Biochemist: A methionine lies exposed on a helix of our target, a SpoIIAA-like protein from Mariprofundus, in the site chosen for a nanobody binder.

The target sequence is: MPAKHDIDNAKKLILTIWRGEASDNELIAAMTRYQQEIRCIRDYQLYNELLDFSHTTKFDLTTKGIKEIGKIAQQSDRPDVQTKVAIVVNSALSFGLSEMYISYRNLLPNSNKELKAFKKRTEALDWLTHTDDTNNS

The starting nanobody is: EVQLVESGGGLVQPGGSLRLSCAASDYISSFWYTGWYRQAPGKGREFVAAIYANGKTNYADSVKGRFTISRDNSKNTVYLQMNSLRAEDTAVYYCAADYLYSPGDAYWGQGTQVTVSS

A model of the two together, with the target as the first chain:
């Protein structure tokens, strides 16, 4: 799965566009590479993330793959800082898979990221840059 | 090894209702994920509905508003209530379940046939 990163250091935001097909093995490899690449950014664990899959042509993910992807993504977690991850998808199938991933991540201990799925990139960006009232937790 | 047994399938007219059951050999509270899938002849297996350990549910667009997934921990069973059935809902329906910390694949039942026909 090819990926393109845009880094906004002023807003502490990593934007990534993913292309190609998402099977368990392909997305595991892509997320592993993503984790390696973002480590080059100073203080990358303080950044909010937009993961744009709206250009991905096919999804073939299992619960096993979802769990492995979640474990890989935890490598960037930092317990003392809460960050946001927006997942952008364009179909009911991919939205359902995003909700499965989010549900898995929320069941793991020490989860520090707020994850949300969107069908529109503009809504995701608004959410990532909007100040939220965290006292409603 | 966990065993899942689906039941409640059958022949029903369009607009009718069926309730599918998935009985588990382990406590259903042990699964982070329980889902219903279906496979029509000559097609791939497709997602229908899921219920997560925290009680949140998710549905395929084609069944939203017509199907409801639920669970009863006292009966160790997950249900799929199917209302307003259509011919395109004709398929073998499968239950799948997975443990939070298991490294392996989900467990699958043998399936139950649902046929929607006049």
């Amino acid at each position: 799965m090819p990926a393109k990163h845009d880094i906004d250091n002023a807003k502490k935001l990593i934007l990534t566009i993913w292309r190609g097909e998402a099977s368990d093995n392909e997305l595991i490899a892509a997320m592993t590479r993503y984790q390696q690449e973002i480590r080059c950014i100073r203080d990358y664990q303080l950044y909010n993330e937009l993961l744009d899959f709206s250009h991905t042509t096919k999804f073939d993910l299992t619960t096993k793959g979802i769990k492995e992807i979640g474990k890989i993504a935890q490598q960037s977690d930092r317990p003392d800082v809460q960050t946001k991850v927006a997942i952008v998808v364009n179909s009911a199938l991919s939205f359902g898979l995003s909700e499965m991933y989010i549900s898995y991540r929320n069941l793991l201990p020490n989860s520090n990221k707020e994850l949300k799925a969107f069908k529109k990139r503009t809504e995701a960006l608004d959410w990532l840059t909007h100040t939220d009232d965290t006292n409603n937790s | 090894e966990v065993q899942l047994v689906e039941s409640g399938g059958g022949l029903v007219q369009p607009g009718g209702s069926l309730r599918l059951s998935c009985a588990a050999s382990d406590y259903i509270s042990s699964f982070w994920y329980t889902g219903w899938y279906r496979q029509a002849p000559g097609k791939g297996r497709e997602f229908v509905a899921a219920i997560y350990a925290n009680g949140k549910t998710n549905y395929a667009d084609s069944v939203k508003g017509r199907f409801t997934i639920s669970r009863d921990n006292s009966k160790n069973t997950v249900y799929l209530q199917m209302n307003s059935l259509r011919a395109e809902d004709t398929a073998v329906y499968y239950c799948a379940a997975d443990y939070l910390y298991s490294p392996g694949d989900a467990y699958w039942g043998q399936g139950t046939q649902v046929t929607v026909s006049s």

How do they meet?

Structural biologist: Every structure and outcome here is a prediction, with no binding measurement behind it. Numbering runs sequentially along each chain, without an antibody scheme. That methionine, target Met100, touches binder Trp32 and Tyr33 in CDR1 and Tyr52 in CDR2. Nearby, target Lys67 forms a salt bridge with binder Asp98 and hydrogen bonds with the CDR3 backbone.

Biochemist: The first trial swaps the binder's tyrosine 99 to isoleucine, leucine 100 to arginine and proline 103 to leucine. What happens?

Structural biologist: These CDR3 swaps are predicted to destabilize the complex greatly. Binder Leu100 originally rests against target Tyr104 and Leu107, whereas the variant has no reliable placement. Arginine's charge may suit that greasy patch poorly, but the three effects cannot be separated.

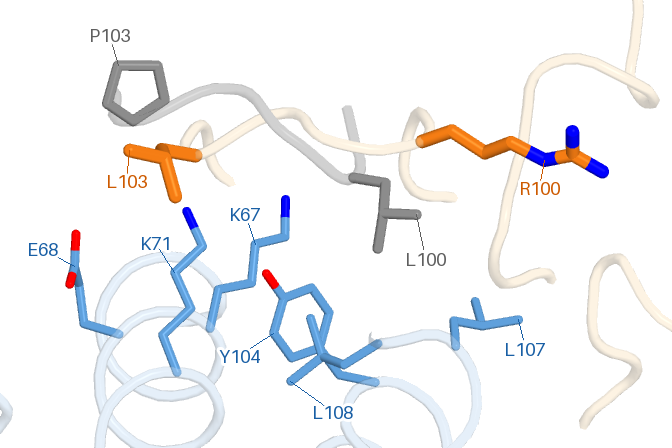
Leucine 100 to arginine and proline 103 to leucine, with old side chains gray, new ones orange and target residues, including Lys67, Tyr104 and Leu107, blue. The close-ups each come from a single predicted structure, whose polar contacts are dashed; a bond that most other predictions lack is treated as absent in the text.

Biochemist: Back at the start, what about asparagine 58 to leucine, leucine 100 to phenylalanine and glycine 104 to asparagine?

Structural biologist: Strong destabilization is predicted, with no dependable binding geometry. Binder Asn58 only grazes target Gly96, and binder Gly104 skims target Lys64 and Lys67. Phenylalanine might crowd the leucine's spot, or CDR3 might need glycine's flexibility.

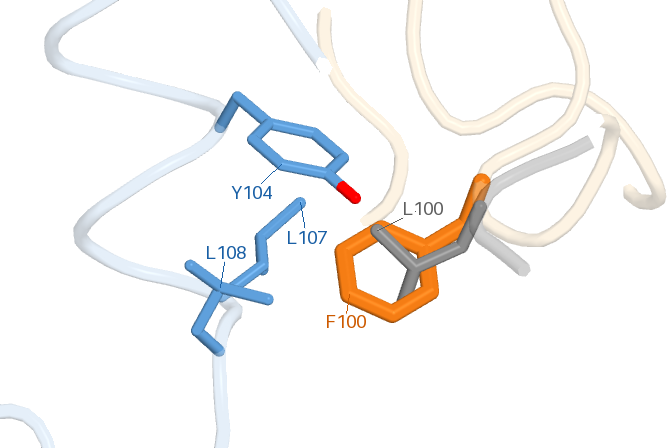
Leucine 100 to phenylalanine, beside target Tyr104, Leu107 and Leu108.

Biochemist: And tyrosine 99 to leucine alone?

Structural biologist: That is predicted to destabilize the complex. Either residue hydrogen-bonds to target Lys67 through its backbone, and binder Asp105 even gains contact with target Lys64, so the contacts don't explain the loss.

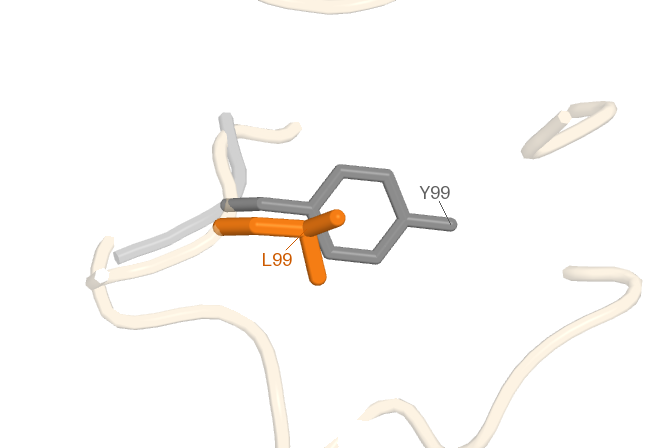
Tyrosine 99 to leucine, with no target residue near enough to draw.

Biochemist: What does leucine 100 to proline do?

Structural biologist: It too is predicted to destabilize the complex. Proline makes a backbone hydrogen bond to target Tyr104, and binder Tyr52 gains contact with target Glu99. However, leucine's packing against target Tyr104 and Leu107 disappears, and that nonpolar contact is probably worth more.

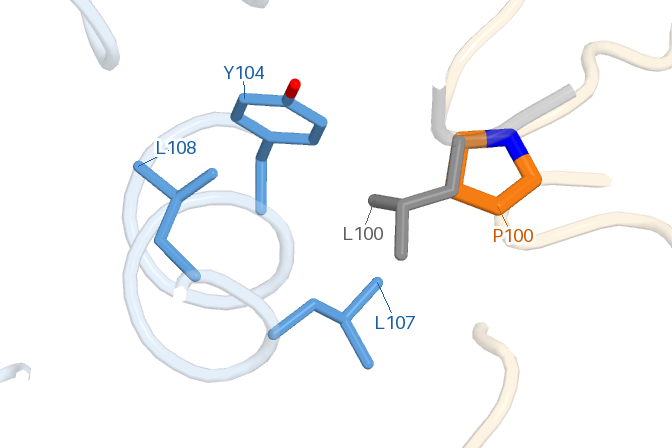
Leucine 100 to proline, near target Tyr104, Leu107 and Leu108.

Biochemist: How about tyrosine 52 to phenylalanine, leucine 100 to valine and serine 102 to threonine?

Structural biologist: Together they are predicted to destabilize the complex severely, leaving the new contacts uncertain. Originally, binder Tyr52 lies against target Met100 and Ser103, and the backbone of binder Ser102 bonds to target Lys67. Losing a hydroxyl could matter, as could branching close to the CDR3 backbone.

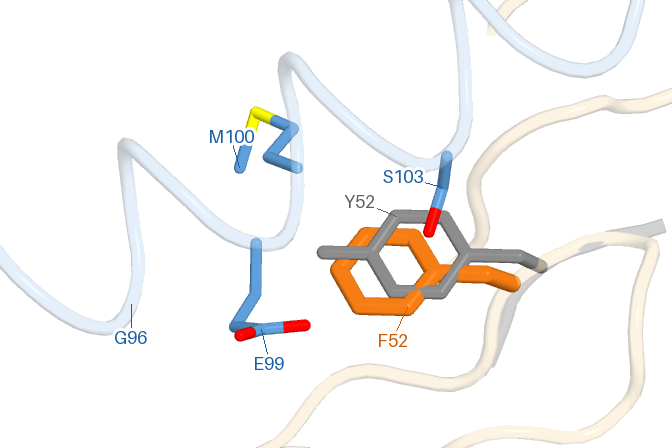
Tyrosine 52 to phenylalanine, with target Gly96, Glu99, Met100 and Ser103.

Biochemist: What comes of tryptophan 32 to glutamine?

Structural biologist: This single swap is predicted to destabilize the complex sharply. The tryptophan spans two helical stretches of the target, touching Thr63 and Lys67 on one and Met100, Tyr104 and Leu107 on the other. With glutamine, no convincing arrangement emerges, probably because a smaller, polar side chain cannot fill that space.

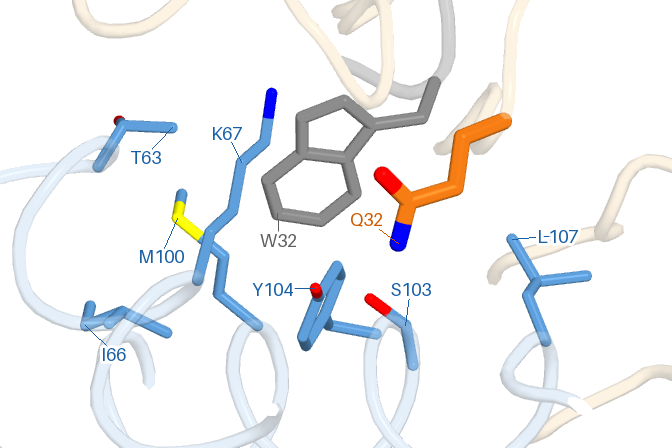
Tryptophan 32 to glutamine, among target residues including Thr63, Lys67, Met100 and Tyr104.

Biochemist: What about tyrosine 33 to phenylalanine, asparagine 58 to glutamine and tyrosine 99 to leucine?

Structural biologist: The combination is predicted to stabilize the complex greatly, and all three swaps carry forward in the best design so far. Binder Phe33 keeps the packing against target Thr63 and Met100, perhaps more comfortably without a hydroxyl to bury. In CDR2, the longer Gln58 reaches the backbone of target Gly96 with a hydrogen bond, while binder Leu99 retains its backbone bond to target Lys67.

Elsewhere, binder Trp32 adds contact with target Ile66, and target Lys67 gains packing from binder Asp98 and a backbone hydrogen bond from binder Gly104. No single swap can take the credit.

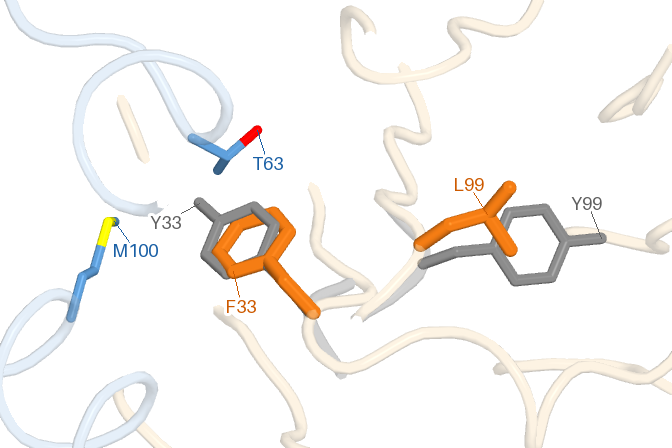
Tyrosine 33 to phenylalanine and tyrosine 99 to leucine, with target Thr63 and Met100.

Biochemist: On that design, what follows from aspartate 98 to asparagine, leucine 100 to phenylalanine and aspartate 105 to serine?

Structural biologist: A large destabilization is predicted, and the nanobody can no longer be placed with confidence. Binder Asp98 and Asp105 form salt bridges with target Lys67 and Lys64, respectively. Neutralizing both plausibly hurts, though a bulkier ring beside target Tyr104 may contribute.

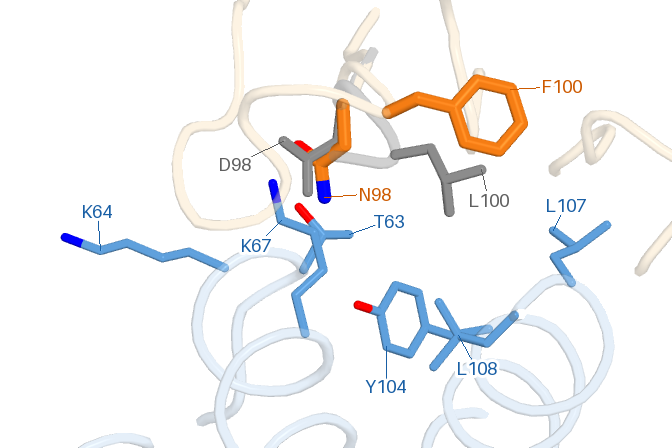
Aspartate 98 to asparagine and leucine 100 to phenylalanine, overlaid on the earlier pose near target Thr63, Lys67 and Tyr104.

Biochemist: And phenylalanine 33 to glutamine?

Structural biologist: It is predicted to destabilize the complex heavily. The ring covers target Thr63 and Met100, while glutamine yields no trustworthy pose. A flexible amide is presumably a poor partner for methionine's nonpolar surface.

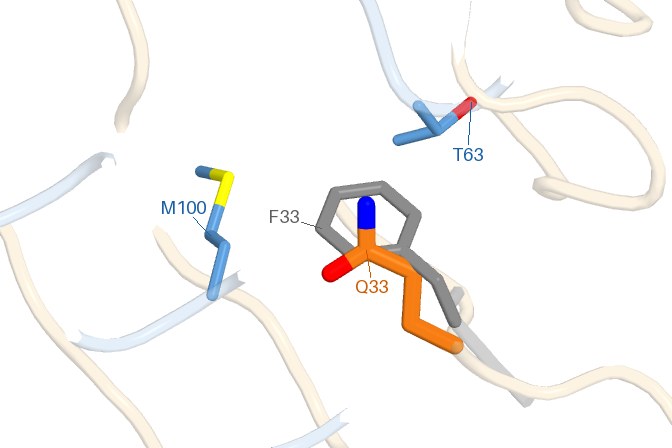
Phenylalanine 33 to glutamine, overlaid on the earlier pose beside target Thr63 and Met100.

Biochemist: Suppose the trial swaps tyrosine 52, aspartate 98 and aspartate 105 each to asparagine?

Structural biologist: The prediction is a far less stable complex, with unresolved contacts. Asparagine keeps roughly aspartate's shape without its charge, which suggests that the target's lysines favor acidic partners. But the ring against target Met100 and Ser103 goes too, so charge is not isolated.

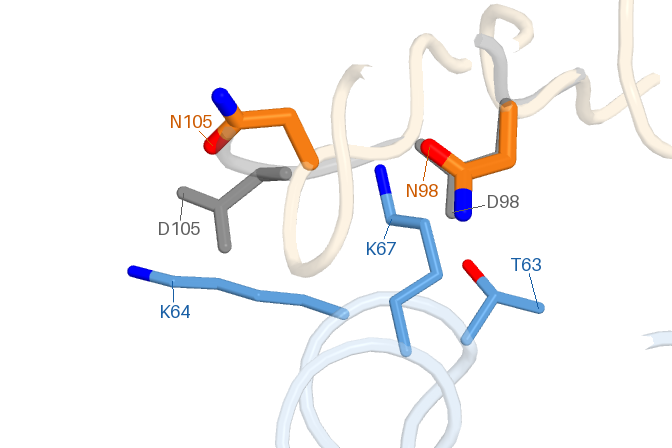
Aspartate 98 to asparagine and aspartate 105 to asparagine, overlaid on the earlier pose with target Thr63, Lys64 and Lys67.

Biochemist: What of asparagine 54 to phenylalanine, leucine 100 to threonine and serine 102 to arginine?

Structural biologist: These are predicted to destabilize the complex greatly, with no clear docking position. Binder Asn54 in CDR2 ordinarily touches target Leu107, and binder Leu100 touches target Tyr104. Phenylalanine may crowd the first contact and threonine weaken the second, while arginine brings positive charge near target Lys67.

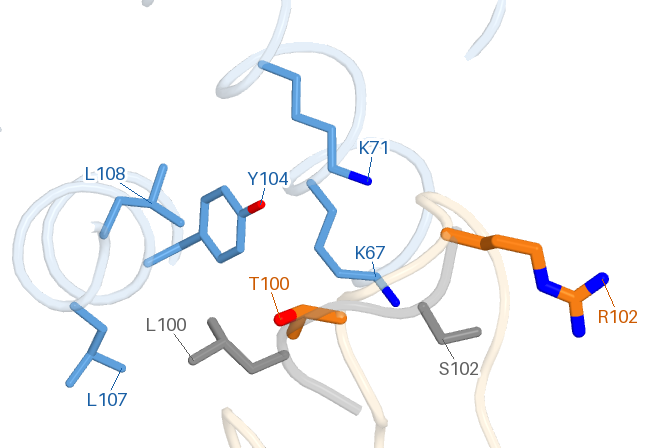
Leucine 100 to threonine and serine 102 to arginine, overlaid on the earlier pose near target Lys67, Lys71 and Tyr104.

Biochemist: How does leucine 99 to tyrosine fare?

Structural biologist: Restoring tyrosine is predicted to stabilize the complex, and this becomes the best design so far. The backbone bond to target Lys67 is unchanged, so the contacts offer no explanation. Still, tyrosine beats leucine in both backgrounds, perhaps by supporting the loop's shape. The earlier threefold swap therefore seems to owe its gain to binder Phe33, Gln58 or both.

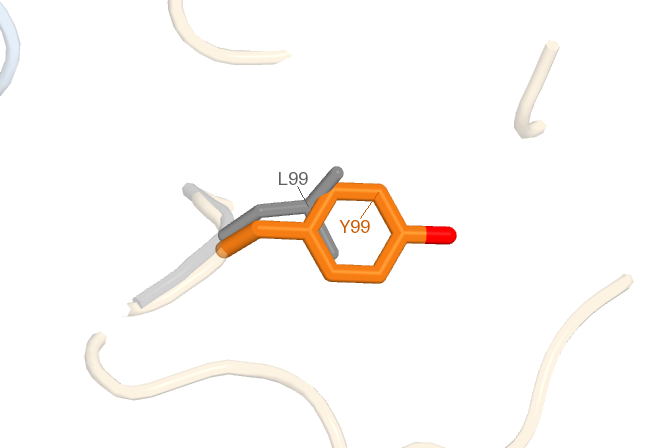
Leucine 99 to tyrosine, with no target residue near enough to draw.

Biochemist: From there, what about phenylalanine 33 to tyrosine, aspartate 98 to glycine and tyrosine 101 to proline?

Structural biologist: That set is predicted to destabilize the complex severely, and its geometry is uncertain. Glycine cannot supply aspartate's hydrogen bond to target Thr63 or its salt bridge to target Lys67. Binder Tyr101 only brushes target Pro109, but proline could distort CDR3, and the returning hydroxyl at binder position 33 may also cost something.

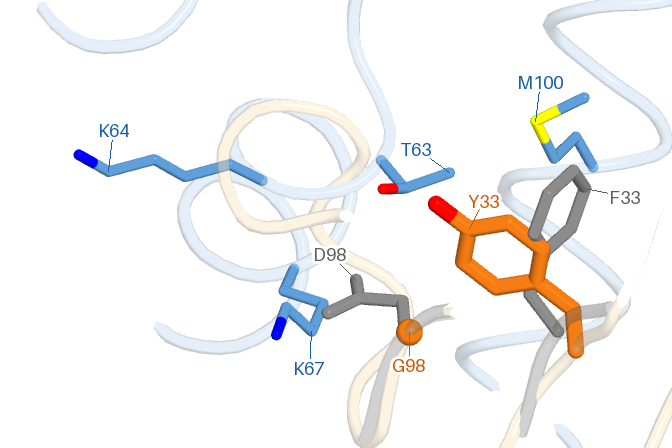
Aspartate 98 to glycine and phenylalanine 33 to tyrosine, overlaid on the earlier pose with target Thr63, Lys67 and Met100.

Biochemist: And tyrosine 52 to arginine?

Structural biologist: By itself, it is predicted to destabilize the complex strongly. Tyrosine's packing against target Met100 and Ser103 gives way to an ill-defined interface. Although the acidic target Glu99 is nearby, this spot apparently prefers a ring to a positive charge.

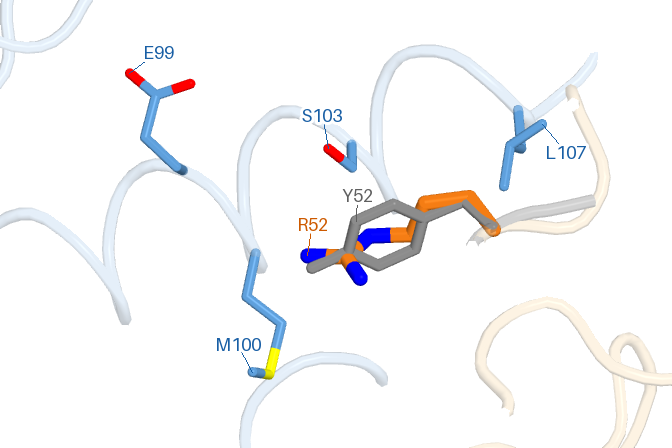
Tyrosine 52 to arginine, overlaid on the earlier pose beside target Glu99, Met100, Ser103 and Leu107.

Biochemist: What happens with tryptophan 32 to phenylalanine, phenylalanine 33 to tyrosine and tyrosine 52 to leucine?

Structural biologist: Major destabilization is predicted, without a credible pose. All three original rings touch target Met100. Shrinking two side chains and adding a hydroxyl to the third probably loosens that cluster, though their separate shares are unknown.

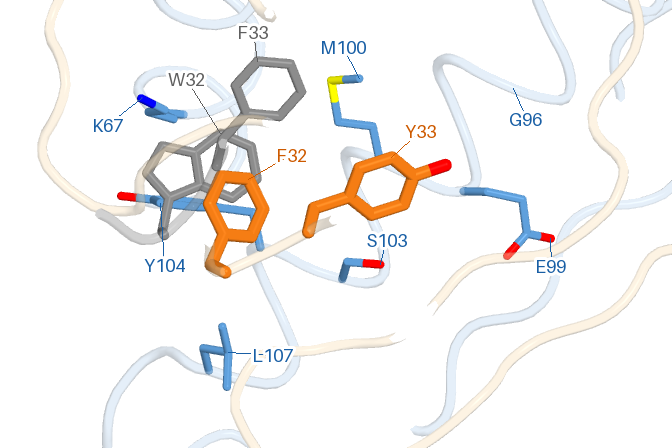
Tryptophan 32 to phenylalanine and phenylalanine 33 to tyrosine, near target Lys67, Met100, Tyr104 and Leu107.

Biochemist: Which design is best overall?

Structural biologist: The one with tyrosine 33 to phenylalanine and asparagine 58 to glutamine, and with Tyr99 restored. Its complex is predicted to be far more stable than the starting one, and its interface is confidently modelled.

Its sequence is: EVQLVESGGGLVQPGGSLRLSCAASDYISSFWFTGWYRQAPGKGREFVAAIYANGKTQYADSVKGRFTISRDNSKNTVYLQMNSLRAEDTAVYYCAADYLYSPGDAYWGQGTQVTVSS

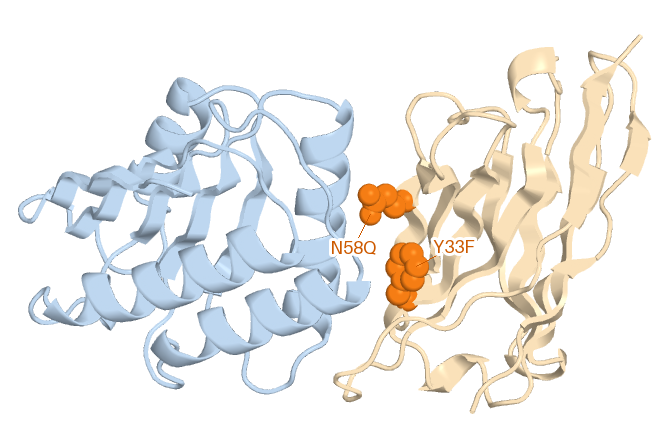
The whole final complex, target pale blue and binder pale orange, with the changed side chains, binder Phe33 and Gln58, as orange spheres.

Biochemist: So what does this target want from a binder?

Structural biologist: The predictions favor aromatic rings around target Met100: binder Trp32, Phe33 and Tyr52, joined by framework Phe47. Beside them, binder Leu100 supplies nonpolar packing against target Tyr104. At the edge, binder Gln58 reaches the backbone of target Gly96, and binder Lys56 pairs with target Glu99.

They also favor an acidic CDR3, with Asp98 and Asp105 facing target Lys67 and Lys64, and the backbone at binder positions 99, 102 and 104 bonding to target Lys67. The case for those charges rests on contacts and combined swaps. Single swaps give the clearest advice on what to avoid in the binder: glutamine at 32 or 33, arginine at 52, leucine at 99 and proline at 100.